# Nanobody designs against PRTRC system protein C

Target, PRTRC system protein C from Azohydromonas (possibly one domain of it): MAIEVKPIQRRFFYNGVQLADFPGLDAKGVRDMHAEEISELASAEVVYGEITDGVQEITFRRAVETKG

Starting nanobody, numbered sequentially along the chain: QVQLVESGGGLVQAGGSLRLACIASGRGPRFALVAWFRQAPGKEREFVAAIIWFIGETYYGESVKGRFTISRDNAKNTVYLQMNRLKPEDTAVYFCAAVRGGYLEPRNEDRYKFWGQGTQVTVSS

Predicted structure:
């Protein structure tokens, strides 16, 4: 009996817009590839979503906090 | 410095086929998105097809859907456009375009940062 294990797909987002995956890179590596076109991504946080139906949504978020 | 070079253009009779190739030269950048656009004389540039390089997902303009196929060959660092059942209205200069990252908007020509010089495709009746 063989059970096929399908790889988890990743989808990357910034500001609600999808960015392309770069298989073989971790999420920070993918962020850095996109930072050439979207420079503020170079310092963005990586927020890992839950896996739903074999897909993990990964969101980049600017880590900006202002003390009041 | 990266250059995109198109090839495979030419003159073909209506109903015929051509295969265009787009080859990236220079030090090995990996593109996230590669596309073909075309421009006929006196018209605005039109989206033809795009491919997300690493996962192979493809997108087509409505006027070419079902007739054109975009594909890639990792070993040759090449993207192809197979054009079947060509019509005179397919006559245009075909441009290869690419970008290394950013927002995934395959139909938006403003997202593409690297452009080839274009190859002429002429379809005679």
């Amino acid at each position: 009996m063989a059970i096929e294990v399908k790889p988890i797909q990743r989808r990357f987002f910034y500001n609600g817009v999808q960015l392309a995956d770069f298989p073989g890179l971790d999420a920070k590596g993918v962020r850095d590839m996109h930072a050439e076109e979207i420079s503020e991504l170079a310092s963005a946080e990586v927020v890992y979503g839950e896996i739903t139906d074999g897909v993990q949504e990964i969101t980049f978020r600017r880590a900006v906090e202002t003390k009041g | 410095q990266v250059q995109l070079v198109e090839s495979g253009g030419g003159l073909v009779q209506a109903g015929g086929s051509l295969r265009l190739a787009c080859i990236a030269s220079g030090r090995g950048p990996r593109f996230a998105l590669v596309a073909w656009f075309r421009q006929a004389p006196g018209k605005e540039r039109e989206f033809v097809a795009a491919i997300i390089w690493f996962i192979g997902e493809t997108y087509y303009g409505e006027s070419v859907k079902g007739r054109f196929t975009i594909s890639r060959d990792n070993a040759k660092n090449t993207v192809y456009l197979q054009m079947n059942r060509l019509k005179p209205e397919d006559t245009a200069v075909y441009f290869c375009a690419a970008v290394r990252g950013g927002y995934l908007e395959p139909r938006n020509e403003d997202r593409y940062k690297f452009w080839g010089q274009g190859t002429q495709v002429t379809v005679s009746s």

The structures here are models, so every effect on binding is a prediction and not a measurement.

Design 1. The swap Y103R, in the nanobody's CDR3, is expected to hurt. In the starting design, the tyrosine lies against target Y14, V17, L19 and I38, a largely hydrophobic patch. With arginine, the nanobody has no reliable modeled position on the target. A flexible, charged side chain is probably a poor substitute for a ring on this surface. The starting design remains the parent, the best design so far and the base for the next swap.

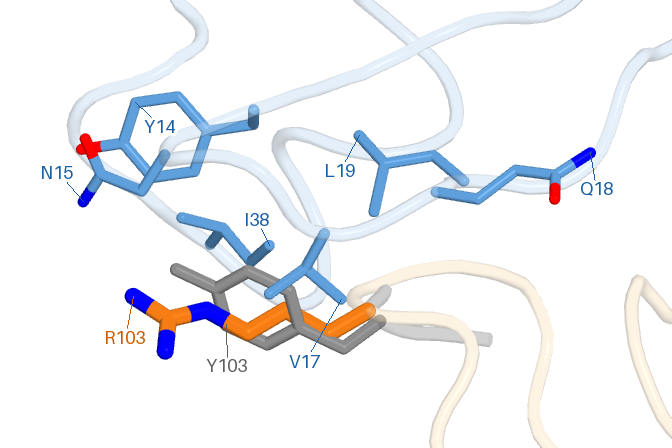
Y103R beside target Y14, N15, V17, Q18, L19 and I38, with the old side chain in gray, the new one in orange and target residues in blue. Only one of the repeated predictions is pictured each time, with dashes for its possible hydrogen bonds; the text follows the consensus of the predictions, so the two can differ.

Design 2. Together, R30G and F31L in CDR1 and I52V in CDR2 are expected to help. Binder R30 only grazes target F22, and the glycine grazes target M33 instead. Position 31 has no lasting target contact as either residue, and position 52 just brushes target A20 before and after. These contacts do not explain the gain, and no single swap can take the credit. This design becomes the parent.

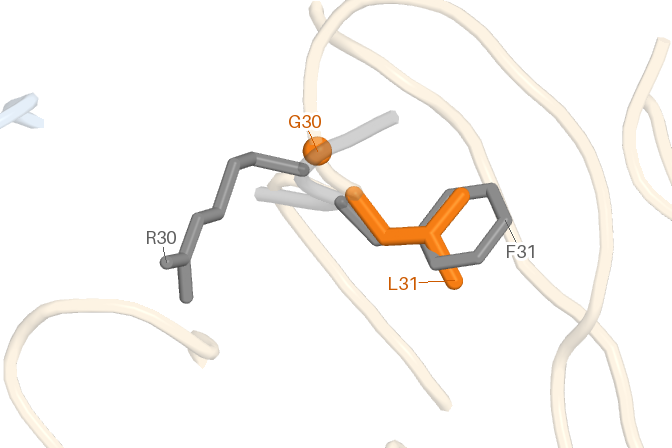
R30G and F31L, with no target residue near enough to draw.

Design 3. G30R restores the original arginine and is expected to help. Where glycine hardly reaches target M33, arginine rests against it, plausibly using the hydrocarbon stretch of its side chain. This suggests that the previous gain came from F31L, I52V or both, despite the loss of arginine. The new parent differs from the start by just those two swaps.

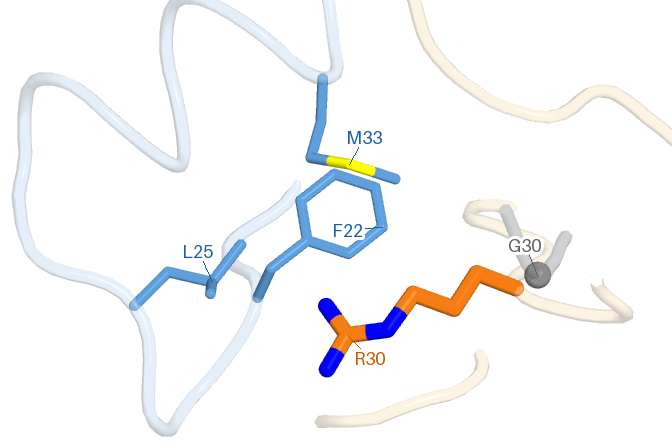
G30R with target F22, L25 and M33.

Design 4. Combining I55V in CDR2 with Y103F and L104V in CDR3 is expected to hurt badly. In the parent, I55 sits against target D21 and P23, and Y103 adds a hydrogen bond with target N15 to its hydrophobic packing. Binder L104 lies on target Q18 and L19, pairing backbone to backbone with Q18. The variant has no dependable pose. Losing the tyrosine hydroxyl or shortening either aliphatic side chain could be responsible, so all the swaps are dropped with the cause unresolved.

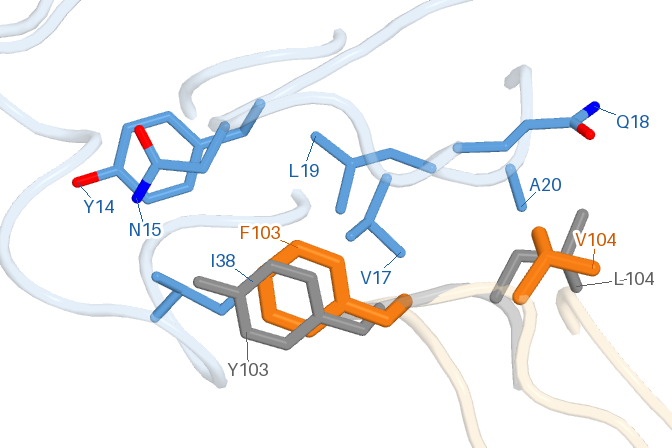
Y103F and L104V with target Y14, N15, V17, Q18, L19, A20 and I38.

Design 5. R30W is expected to hurt. The parent's arginine contacts target M33, while the tryptophan lies against both M33 and F22. A large ring seems a natural partner for these hydrophobic residues, and the contacts do not account for the setback. Covering more of the target is no guarantee of better predicted binding. R30 stays.

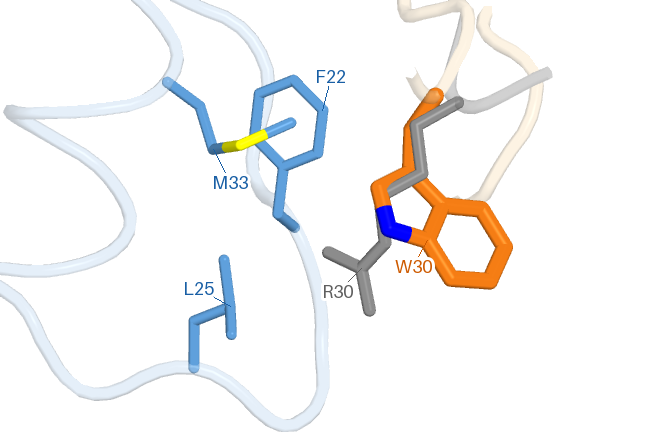
R30W with target F22, L25 and M33.

Design 6. I55K is expected to make little difference. The isoleucine packs against target D21 and P23, and the lysine keeps only the contact with D21. Although that puts a positive side chain beside an acidic one, no salt bridge appears in the model. The position seems to tolerate a charge without profiting from it, and the parent keeps I55.

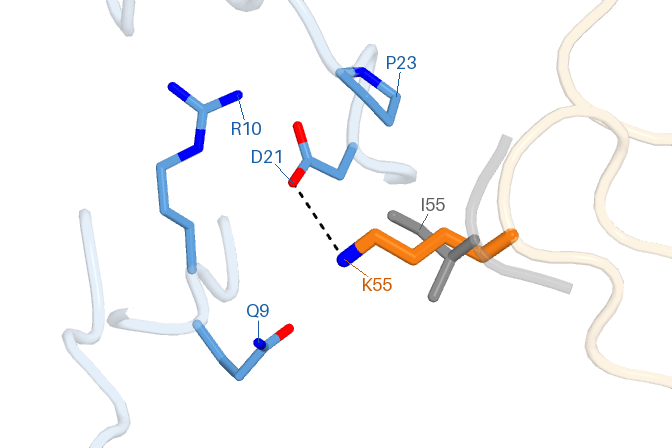
I55K with target Q9, R10, D21 and P23.

Design 7. With I55P, G102I and Y103N, the change is expected to hurt severely. The parent's G102, in CDR3, makes a backbone hydrogen bond to H34 in a target helix, while I55 and Y103 pack against the target as before. No credible complex emerges for the variant. Proline restricts the CDR2 backbone, isoleucine adds bulk where there was no side chain, and asparagine gives up the ring that covers the hydrophobic patch. Any of these could contribute, and none is kept.

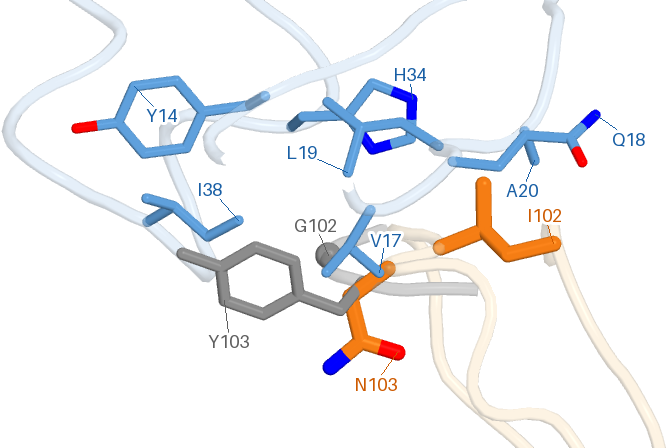
G102I and Y103N, laid onto the parent's pose, with target Y14, V17, Q18, L19, A20, H34 and I38.

Design 8. The CDR3 swap R100K is expected to hurt. Arginine forms a salt bridge with target E36, whereas lysine only skims E36 and F22. The charge is the same, so the difference probably lies in geometry: arginine reaches farther, and its flat guanidinium group pairs well with a carboxylate. The parent retains R100.

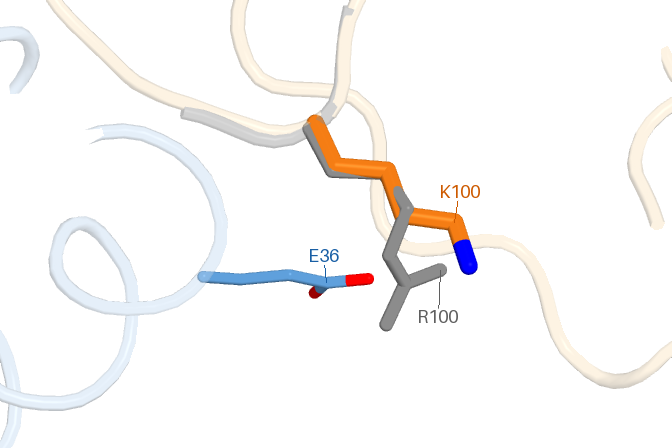
R100K with target E36.

Design 9. L31G is expected to hurt a great deal. Neither residue holds a steady contact with the target, but the effects show up elsewhere: binder R30 loses its packing against target M33, and binder I55 loses its packing against target D21. A bulky hydrophobic side chain at 31, whether leucine or the original phenylalanine, may brace the binding loops, while glycine leaves them loose. L31 stays.

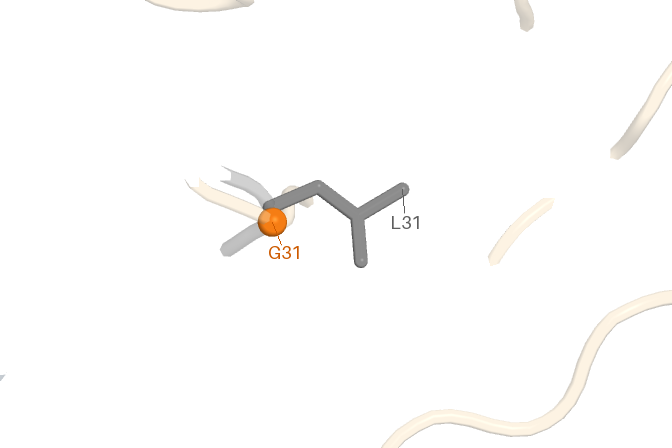
L31G, with no target residue within drawing range.

Design 10. G102P is expected to hurt sharply. The glycine's backbone hydrogen-bonds to target H34, and with proline the model cannot settle on a binding pose. Glycine takes up minimal room and can adopt backbone angles that other residues resist. Proline gives up both properties, which likely upsets the close approach of CDR3 to the helix. The swap is discarded.

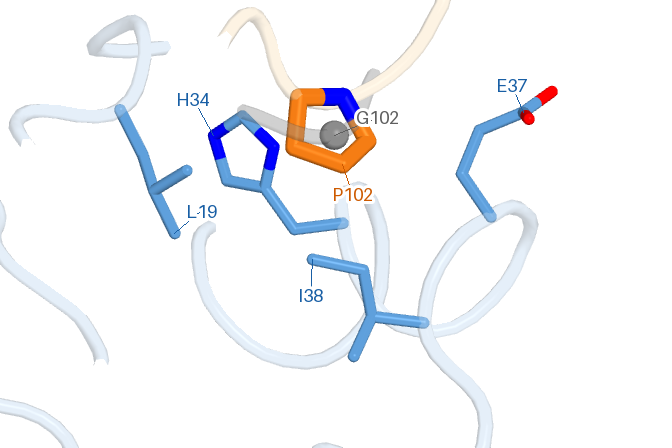
G102P with target L19, H34, E37 and I38.

Design 11. The pairing of P29L in CDR1 and V52L in CDR2 is expected to help. Position 29 makes no persistent target contact either way, and leucine at 52 brushes target A20 as lightly as valine does. The direct contacts of these residues therefore offer no explanation. Freeing the CDR1 backbone from proline or filling space near CDR2 might position the loops better, but neither swap is tested alone. Both go into the new parent.

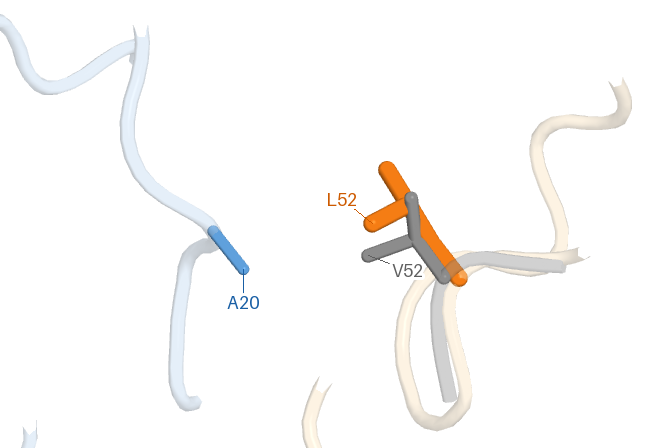
V52L with target A20.

Design 12. A32I, F54N and L104F together are expected to hurt heavily. In the parent, A32 in CDR1 and F54 in CDR2 both pack against target F22, and F54 also meets target P23. Binder L104 holds its backbone pairing with target Q18. The variant cannot be placed with confidence. Isoleucine may crowd F22, asparagine removes an aromatic partner for it, and phenylalanine may be too large beside target Q18 and L19. These possibilities cannot be separated, and the parent stands.

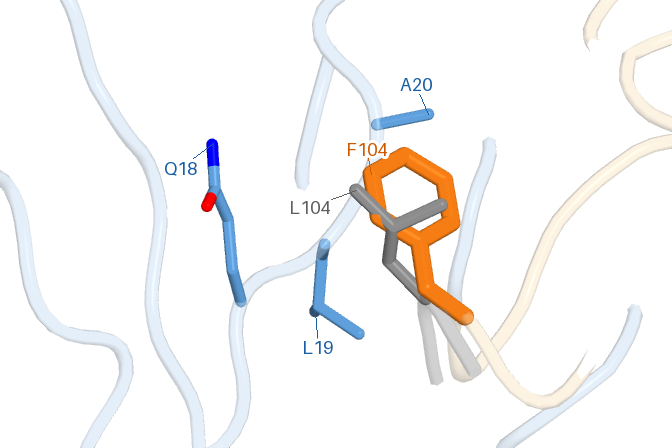
L104F with target Q18, L19 and A20.

Design 13. Changing CDR3 with Y103V and E105N is expected to hurt greatly. In the current parent, Y103 packs against target Y14, V17 and I38 and hydrogen-bonds to target N15, while E105 only grazes target V17. The variant yields no trustworthy pose. Valine is hydrophobic but lacks tyrosine's reach and hydroxyl, making it the likelier cause, although E105N is not ruled out. Neither swap is carried forward.

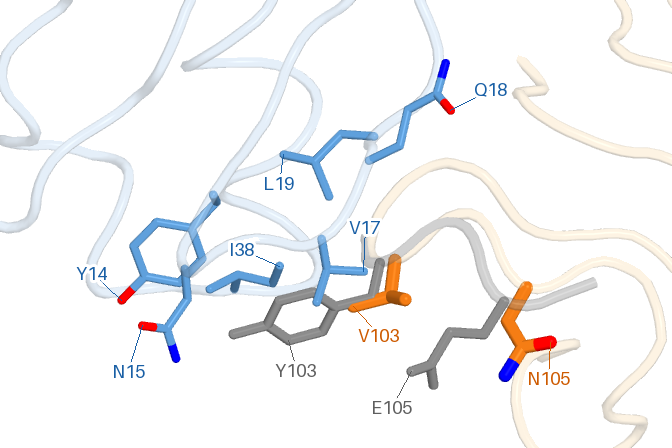
Y103V and E105N with target Y14, N15, V17, Q18, L19 and I38.

Design 14. R30Y with L104V is expected to hurt badly. The parent's R30 now lies against both target F22 and M33, and L104 still runs alongside target Q18 and L19. After the swaps, the docking is uncertain. L104V also appears in design 4, which raises the suspicion that a shorter, beta-branched residue fits poorly here. However, a ring at 30 is unfavorable in design 5, so either swap could contribute. The parent is unchanged.

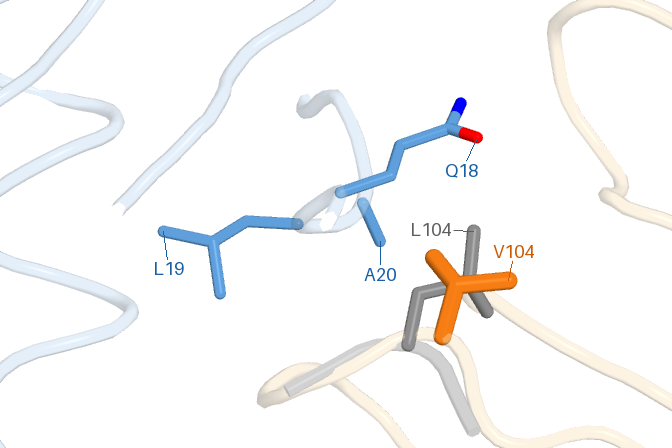
L104V with target Q18, L19 and A20.

Design 15. The CDR3 swaps V99P and D110G are expected to hurt severely. Binder V99 packs against target E37, while D110 has no stable contact with the target. The models give the variant no convincing placement. Proline next to the salt-bridging R100 could distort the loop, and glycine at 110 could make it too mobile. The pair is set aside without showing which matters more.

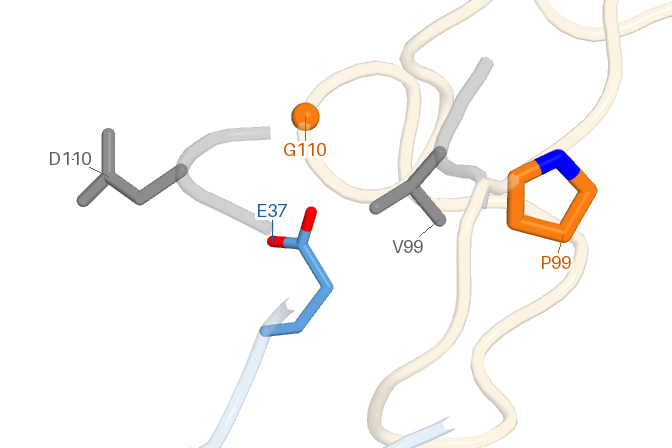
V99P and D110G with target E37.

Design 16. G102L is expected to hurt a great deal. The parent's backbone hydrogen bond to target H34 gives way to a model with no reliable pose. Leucine restricts the backbone much less than proline does, so the trouble at 102 seems to go beyond proline's rigidity. There may be no room for a side chain against the helix, or the loop may need a turn that favors glycine. G102 stays.

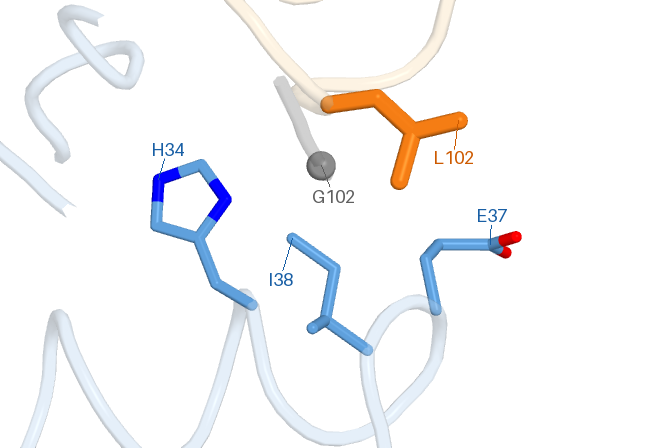
G102L with target H34, E37 and I38.

Design 17. D110N is expected to leave binding about the same. Neither aspartate nor asparagine keeps up a contact with the target. The swap removes a negative charge while preserving size and polarity, so that charge appears dispensable. It does not settle the role of D110G in design 15, since glycine removes the whole side chain. The parent keeps D110.

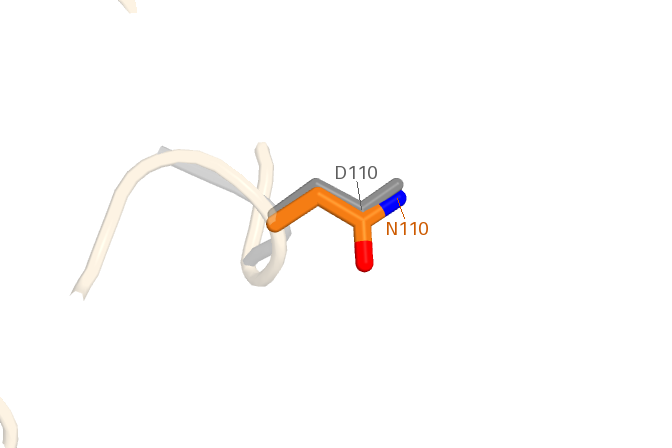
D110N, with no target residue close enough to show.

Design 18. G102R is expected to hurt severely. Glycine's backbone bonds to target H34, whereas the arginine variant finds no dependable position on the target, even with the acidic target E37 nearby. Proline, leucine and arginine differ widely in chemistry yet fare alike as single swaps, which suggests that the site needs glycine's small size or backbone freedom. The parent is retained.

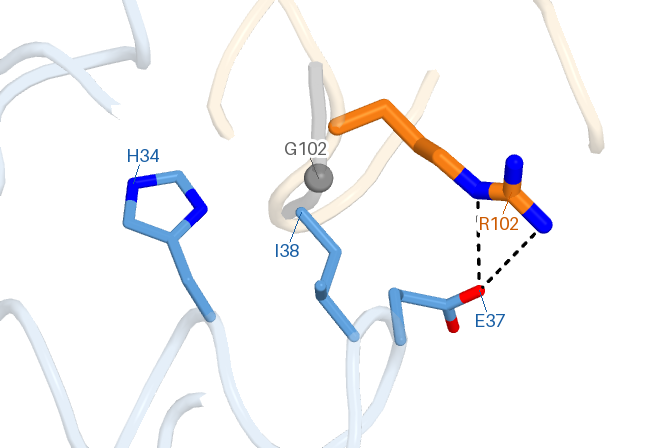
G102R with target H34, E37 and I38.

The best design overall is design 11, which carries P29L, F31L and I52L relative to the start. It has a confidently modeled interface and is predicted to bind far better than the starting nanobody.

Final sequence: QVQLVESGGGLVQAGGSLRLACIASGRGLRLALVAWFRQAPGKEREFVAAILWFIGETYYGESVKGRFTISRDNAKNTVYLQMNRLKPEDTAVYFCAAVRGGYLEPRNEDRYKFWGQGTQVTVSS

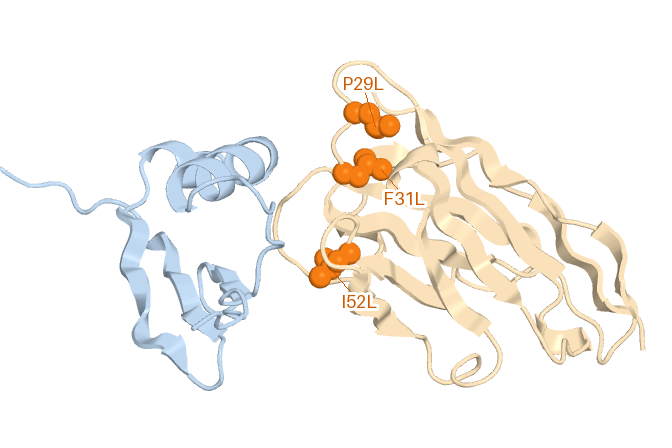
The whole final complex, with the target in pale blue, the nanobody in pale orange and the side chains that differ from the start as orange spheres.

Against this target, the predictions favor a CDR3 that keeps its original contact residues. Binder position 103 suits tyrosine, with a ring for target Y14, V17 and I38 and a hydrogen bond to target N15. Every design that replaces it fares worse, though only arginine is tested alone. Position 102 calls for glycine, whose backbone bonds to target H34, and position 100 prefers arginine to lysine for the salt bridge with target E36. Binder L104 pairs with the backbone of target Q18, and binder V99 and K113 pack against target E37. These are best left in place, although the evidence for 99 and 104 comes from combined swaps and K113 is untested.

CDR1 and CDR2 cover target D21, F22, P23 and M33. Here the models favor arginine at binder position 30 over glycine or tryptophan. The small A32 and aromatic F54 meet target F22 and are changed only in combination, while position 55 accepts isoleucine or lysine. The retained swaps all lie at positions with little or no target contact, leaving leucines at 29, 31 and 52 that may support the loops. The predictions argue most clearly against adding a side chain at 102, removing the one at 31, or trading Y103 or R100 for the charged alternatives tried.